Engineer: What is the target, and where does the binder sit?

Analyst: It is NAD(P)H dehydrogenase subunit J from Bacillota, possibly just one domain. The site spans helices, strands and loops. All structures and binding effects here are computed, not measured.

Engineer: The target sequence is MPGSSIPSTVIDGLKDKFPAIEVSENLTITVPEAELLSFMRELRDNPDYDFNFLTNLTAVDYPDNFTVIYNLVSFKYGYTLMAKVNLGKDEPAVSSLTSLWGSADWQEREVYDLFGIIFTGRHNLTRILLEDGFAGYPLRKDFQWVGGRE

The starting 71-residue minibinder is QLPEEFIFLNSSVEKDSQDDEKEEELQKLVDYLRSRGIDAIVIRLEDDYYLVFNYRFEGGDIFRAKRFPSN

Folding the sequences together gives this model.
Amino acid sequence: MPGSSIPSTVIDGLKDKFPAIEVSENLTITVPEAELLSFMRELRDNPDYDFNFLTNLTAVDYPDNFTVIYNLVSFKYGYTLMAKVNLGKDEPAVSSLTSLWGSADWQEREVYDLFGIIFTGRHNLTRILLEDGFAGYPLRKDFQWVGGRE
Amino acid sequence: QLPEEFIFLNSSVEKDSQDDEKEEELQKLVDYLRSRGIDAIVIRLEDDYYLVFNYRFEGGDIFRAKRFPSN
């Protein structure tokens, strides 16, 4: 299953503008954390790309890192794009995309709530699923239930 | 949409004790979410667990799945 559905010329153009991105065989684009916001702004604002919808924003806890995964759609061209950023587990943080797509707001809150990944440069990064006083982040592999051990 | 036989095949295949502990921990999360009025289940597809949940936000229903890999 392809990660992205975009022409190779679009991929090549993105690699020219952002030479540090990595593109997998299934066309998933891995973006360095430091370049994420500028990469995403280019996708939204350049009329040759016009990615106007962030349809999914989620995360996975792997043995050595967290990965944040983004799915984008351009209705103008019928493109779909999967991007990801890998974060170290010590103080995991990445730029918020709420300045680009409104749907990032609640999806970043879900990821914060369950994984404890900080999305920087936004307002009101608060829990959306767990109660405010809940201790910890239950989708982390190192999470231990202390109050729920029945 | 995943085929139903993936679910049955994976759930019936015996896994090591680490898989049982992970499923139990995720079930506790499901129970907690349900206690807060959030519909939730954990499912297993191949070697991965997925937390699947549905909640209301700004007048709409939001369906989500979060992947919890075995490794």

Taking that as the template, what does p.Glu25Phe/p.Tyr32Phe/p.Tyr55Val/p.Lys66Thr do?

Analyst: This variant is predicted to bind much worse, with no reliable placement. It removes the binder's Tyr55 hydrogen bond and Lys66 salt bridge to target Glu110, but no single mutation can be blamed.

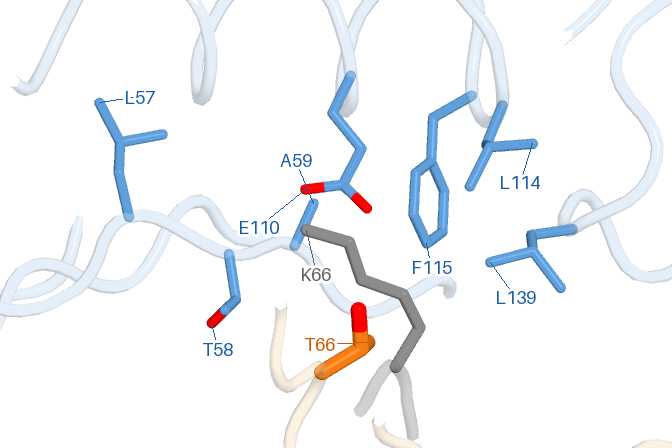
p.Lys66Thr near target Thr58, Glu110 and Leu114, with the old side chain gray, the new orange and target residues blue. The close-ups each come from a single predicted structure, whose polar contacts are dashed; the description keeps to bonds found in a majority of the models.

Engineer: What about p.Phe53Leu, in the binder's second strand?

Analyst: It is predicted to bind worse. Phenylalanine rests against target Leu114 and Leu129, whereas leucine only grazes Glu110 and Leu129, probably lacking the bulk to fill the space.

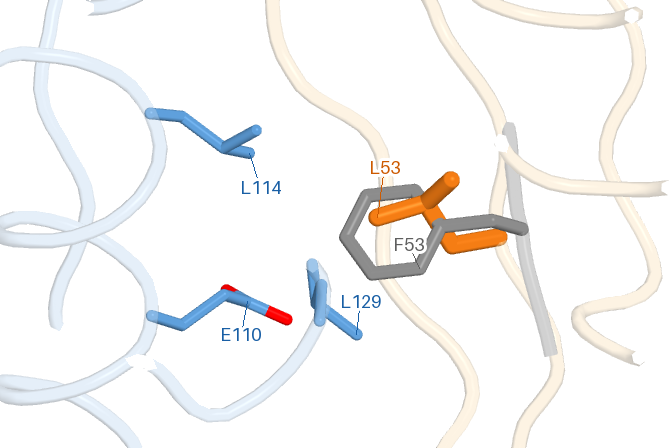
p.Phe53Leu with target Glu110, Leu114 and Leu129.

Engineer: And p.Phe68Tyr, in the third strand?

Analyst: Predicted binding is much better, and this becomes the template. Both rings lie against target Leu139 and Lys141. A hydroxyl may suit this partly polar spot, but the contacts don't explain the gain.

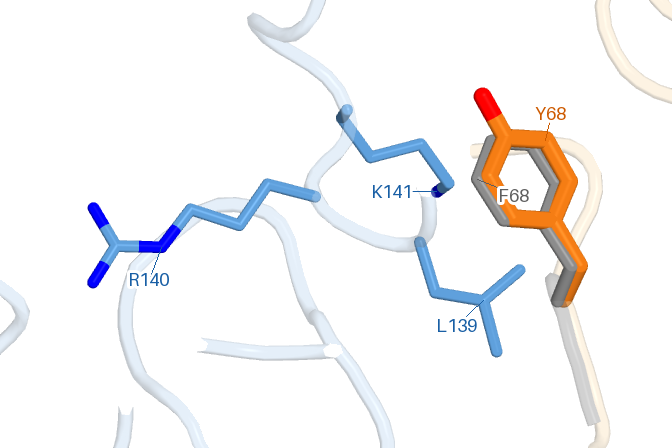
p.Phe68Tyr with target Leu139, Arg140 and Lys141.

Engineer: On that strand, how does p.Lys66Phe fare?

Analyst: It is predicted to bind about equally, so lysine stays. Phenylalanine gives up the hydrogen bond to target Thr58 and the salt bridge to Glu110, but adds Val111 and Phe115 to its neighbours. Hydrophobic burial seems to offset the lost polar bonds.

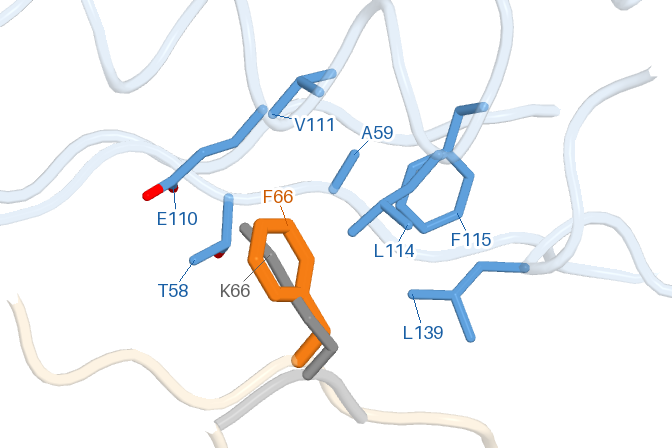
p.Lys66Phe among target Thr58, Glu110, Val111 and Phe115.

Engineer: What happens with p.Lys28Ile, in the binder's second helix?

Analyst: The variant is predicted to bind worse. Both side chains touch target Trp145, so the contacts offer no clear cause.

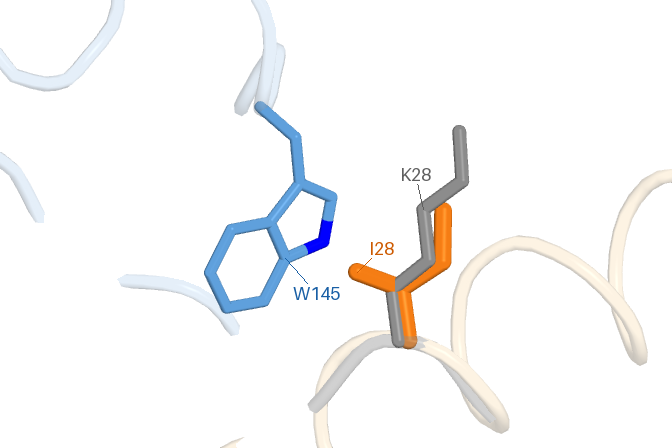
p.Lys28Ile beside target Trp145.

Engineer: And p.Lys28Met?

Analyst: This too is predicted to bind worse, while still touching target Trp145. Methionine is long and unbranched like lysine, so lysine's charge may matter more than its shape.

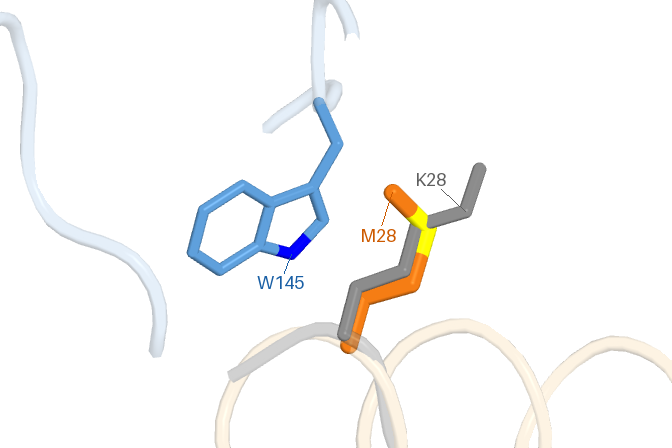
p.Lys28Met beside target Trp145.

Engineer: How about p.Lys28Arg/p.Tyr32Met/p.Tyr68His/p.Pro69Ala?

Analyst: Together they are predicted to bind much worse. Arg28 keeps target Trp145, but Met32 loses Leu130 and the hydrogen bond to Glu131's backbone. His68 only brushes target Leu139 and Lys141, and Ala69 loses Val60. The interface thins in several places, and the costs can't be separated.

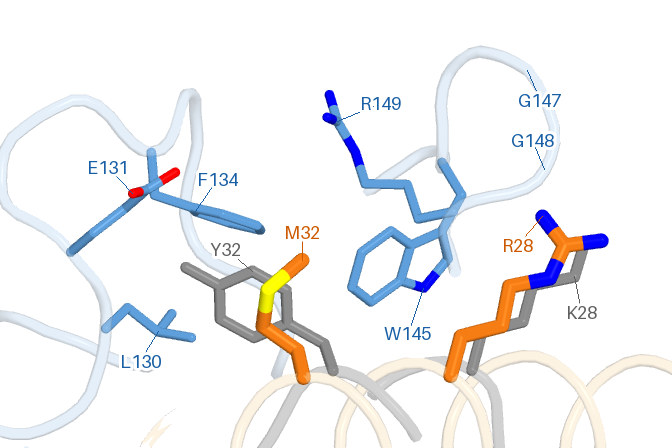
p.Tyr32Met and p.Lys28Arg near target Leu130, Glu131, Phe134 and Trp145.

Engineer: What does p.Leu29Tyr do in the second helix?

Analyst: Binding is predicted to be much worse, with no dependable pose. Leucine nestles among target Pro138, Leu139 and Trp145, where a bulky ring plausibly fits poorly.

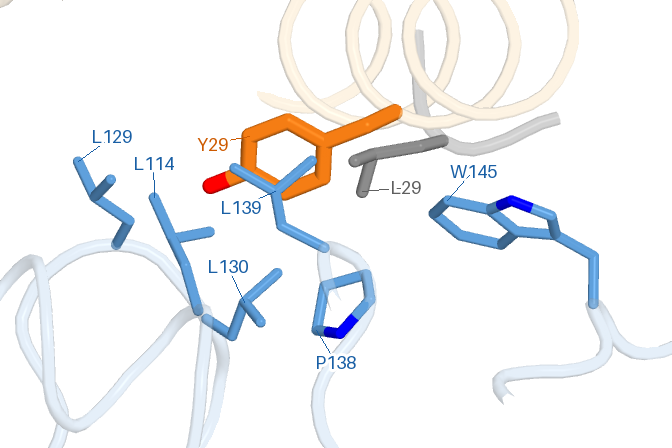
p.Leu29Tyr with target Pro138, Leu139 and Trp145.

Engineer: And p.Tyr55Arg, in the second strand?

Analyst: It is predicted to bind much worse, and its position is uncertain. Tyrosine hydrogen-bonds to target Glu110 while covering Trp106, Ile128 and Leu129. Arginine could pair with the glutamate, but likely suits those hydrophobic neighbours badly.

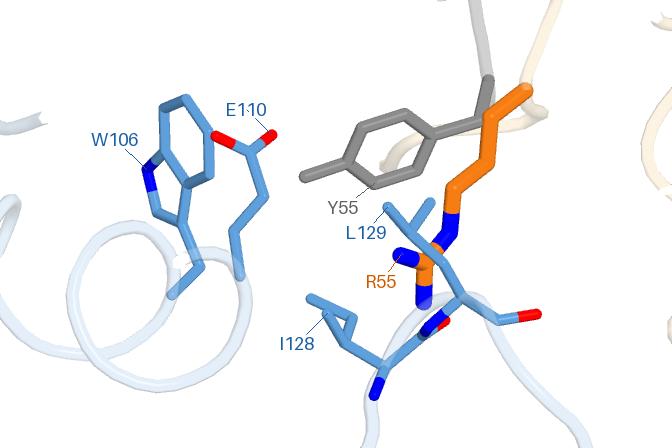
p.Tyr55Arg, laid onto the template's pose, with target Trp106, Glu110, Ile128 and Leu129.

Engineer: What about p.Arg36Trp, late in the second helix?

Analyst: That variant is predicted to bind much worse and has no trustworthy pose. Arginine hydrogen-bonds to the backbone of target Leu129 and lies along Glu131. A rigid, uncharged indole probably cannot reproduce that reach.

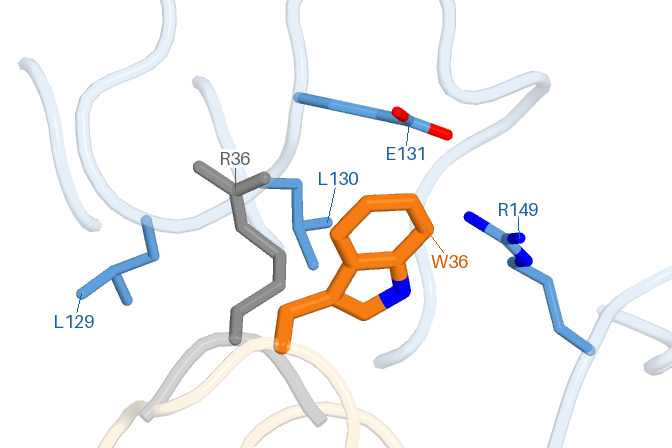
p.Arg36Trp near target Leu129, Leu130 and Glu131.

Engineer: And p.Pro69Trp, in the binder's tail?

Analyst: Much worse binding is predicted, with no settled placement. Proline tucks against target Val60 and Tyr62, and its backbone hydrogen-bonds to Lys141. Tryptophan may crowd the spot and loosen the tail.

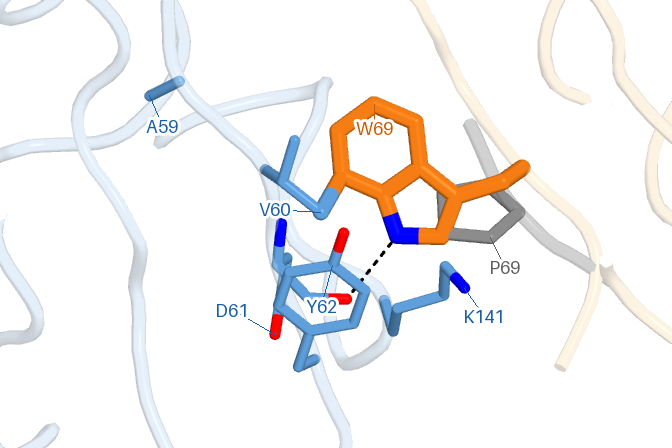
p.Pro69Trp with target Val60, Tyr62 and Lys141.

Engineer: Next door, what does p.Tyr68Lys do?

Analyst: It is predicted to bind much worse. The ring's contacts with target Leu139 and Lys141 give way to a faint touch on Arg140. Lysine offers no flat face, and those basic neighbours may repel it.

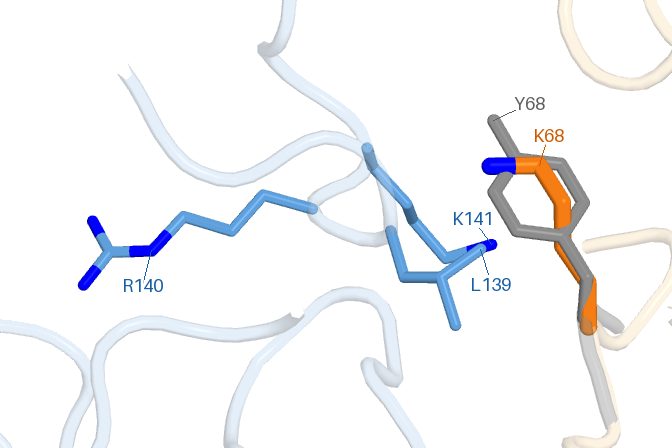
p.Tyr68Lys with target Leu139, Arg140 and Lys141.

Engineer: How does p.Tyr32Ala fare in the second helix?

Analyst: Alanine is predicted to bind worse. It keeps target Trp145 but loses Leu130, Phe134 and the bond to Glu131's backbone. Binder Leu29 and Leu33 now meet target Leu130, perhaps softening the loss.

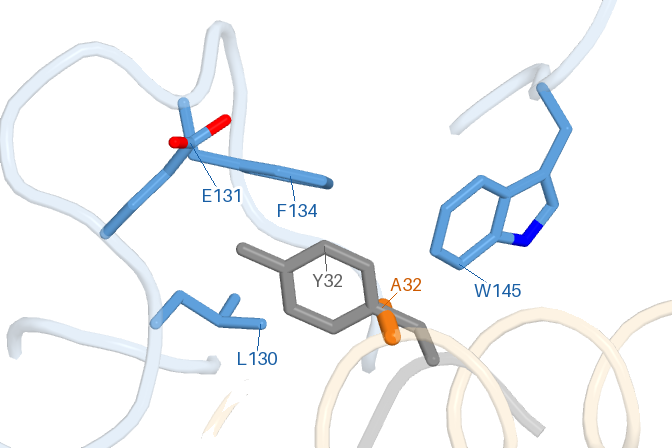
p.Tyr32Ala with target Leu130, Glu131, Phe134 and Trp145.

Engineer: And p.Lys66Gln?

Analyst: Predicted binding is worse. Glutamine still touches target Thr58 and Leu139, but loses Leu114 and replaces the Glu110 salt bridge with a hydrogen bond. It seems to offer neither lysine's charge nor phenylalanine's compensating bulk.

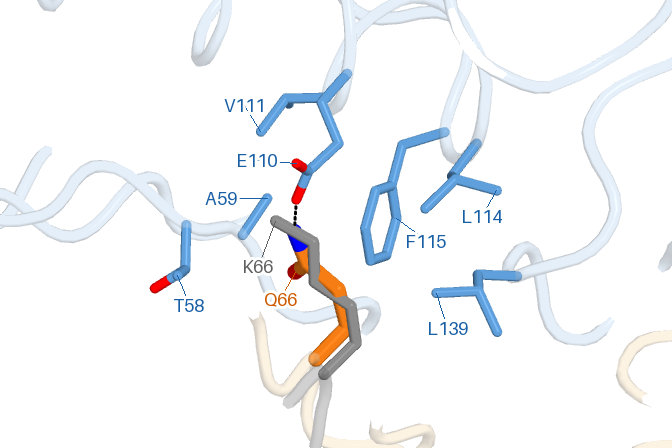
p.Lys66Gln among target Thr58, Glu110, Leu114 and Leu139.

Engineer: What about p.Glu25Asp/p.Arg36Met/p.Tyr55Phe/p.Arg64Leu?

Analyst: The combination is predicted to bind much worse and cannot be placed reliably. It strips the groups through which binder Arg36 bonds to target Leu129, Tyr55 to Glu110, and Arg64 to Asn56, Leu57 and Glu110. Which loss matters most is unresolved.

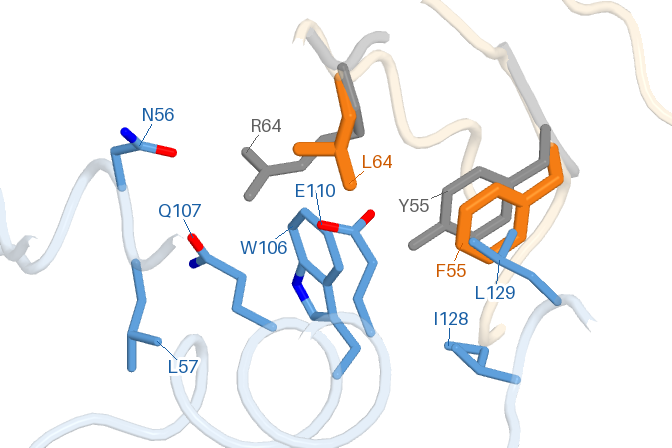
p.Arg64Leu and p.Tyr55Phe, laid onto the template's pose, with target Asn56, Trp106, Glu110 and Ile128.

Engineer: And p.Leu29Phe?

Analyst: It is predicted to bind much worse. The ring keeps leucine's partners and adds target Leu114 and Leu130, so more contact need not help. Since tyrosine also fares badly, ring size or shape is the likelier problem than its hydroxyl.

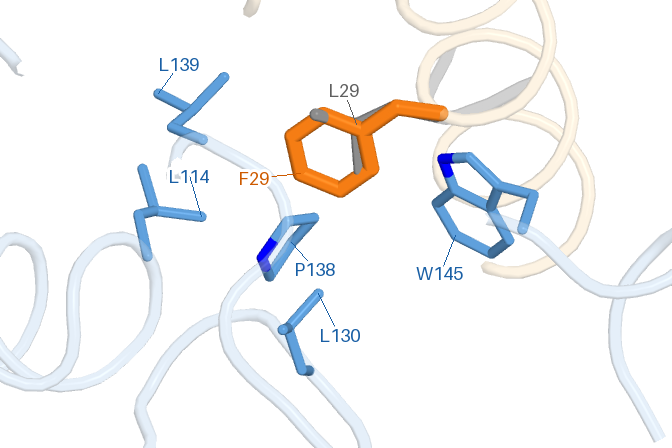
p.Leu29Phe among target Leu114, Leu130, Pro138, Leu139 and Trp145.

Engineer: What does p.Lys22Asp do, early in the second helix?

Analyst: This variant is predicted to bind better and becomes the template. Lysine has no steady target contact, while aspartate forms a salt bridge with target Lys141. The reversal probably turns mild repulsion into attraction.

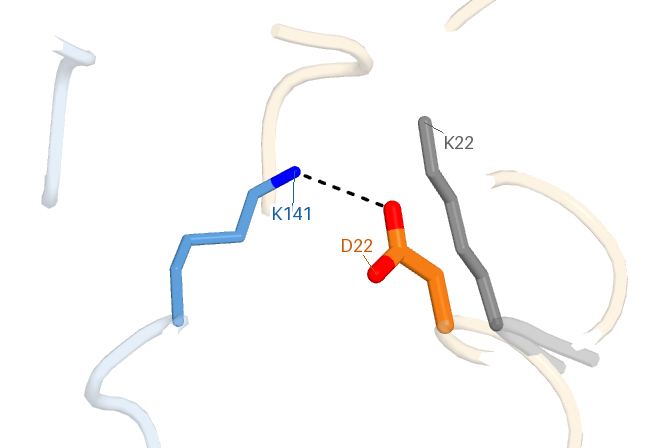
p.Lys22Asp beside target Lys141.

Engineer: How about p.Phe8Ala/p.Phe53Tyr/p.Gly60Arg/p.Ala65Lys?

Analyst: The set is predicted to bind better, and it is carried forward. Tyr53 adds a hydrogen bond to target Glu110, keeping Leu129 but losing Leu114. In the third strand, Arg60 and Lys65 newly skim target Trp106 and Thr58 respectively, and Lys66 shifts toward target Phe115. Position 8, in the first helix, still makes no steady contact. The new bond may help, but no mutation is isolated.

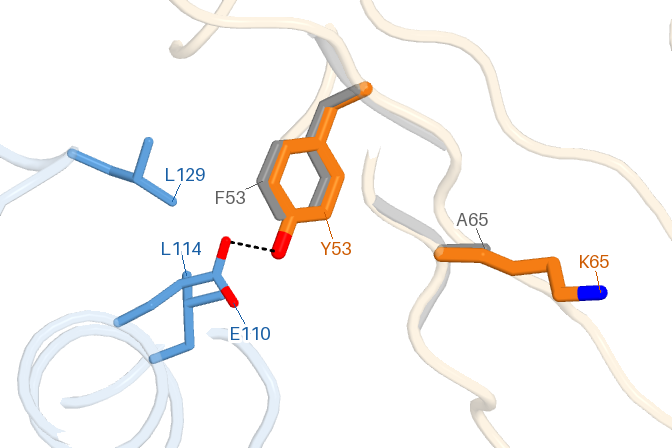
p.Phe53Tyr and p.Ala65Lys, with target Glu110, Leu114 and Leu129.

Engineer: And p.Asp22Glu?

Analyst: Predicted binding is essentially unchanged, so aspartate stays. Either acid forms the salt bridge with target Lys141, suggesting that charge matters more than length.

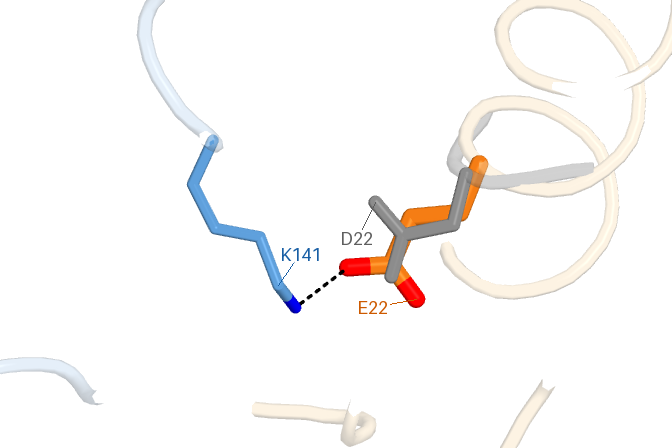
p.Asp22Glu beside target Lys141.

Engineer: Which design is best overall?

Analyst: The one carrying p.Phe8Ala/p.Lys22Asp/p.Phe53Tyr/p.Gly60Arg/p.Ala65Lys/p.Phe68Tyr. It is predicted to bind much better than the start, with a confidently modelled interface. Its sequence is QLPEEFIALNSSVEKDSQDDEDEEELQKLVDYLRSRGIDAIVIRLEDDYYLVYNYRFEGRDIFRKKRYPSN

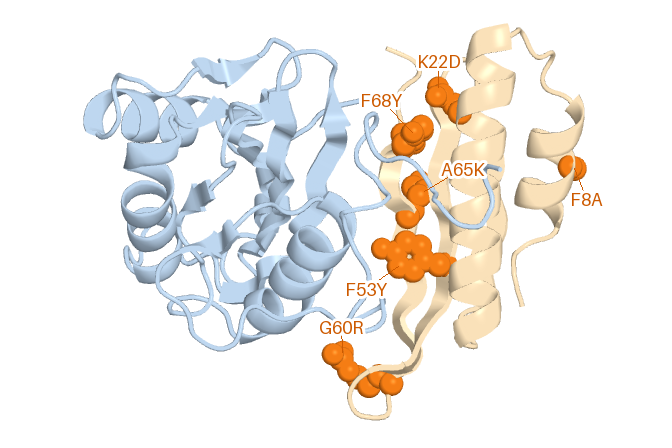
The final complex, target pale blue and binder pale orange, with side chains that differ from the start as orange spheres.

Engineer: So what does this target want from a binder?

Analyst: The predictions favor hydrophobic cover for its loops, edged with polar bonds. On the binder's helix, that means Leu29 and Tyr32 against the target's Trp145 region, lysine at 28, and Arg36 reaching the backbone of target Leu129. Around target Glu110, they favor aromatic side chains at binder 53 and 55, tyrosines in the best design, with lysine or phenylalanine at 66. Binder Arg64 also pairs with that glutamate, though it is never changed alone. Near target Lys141, they favor an acid at binder 22, tyrosine at 68 and compact proline at 69.

They disfavor rings at binder 29, tryptophan at 36 or 69, arginine at 55 and lysine at 68. Smaller side chains at 32 or 53, isoleucine or methionine at 28, and glutamine at 66 are also predicted to weaken binding.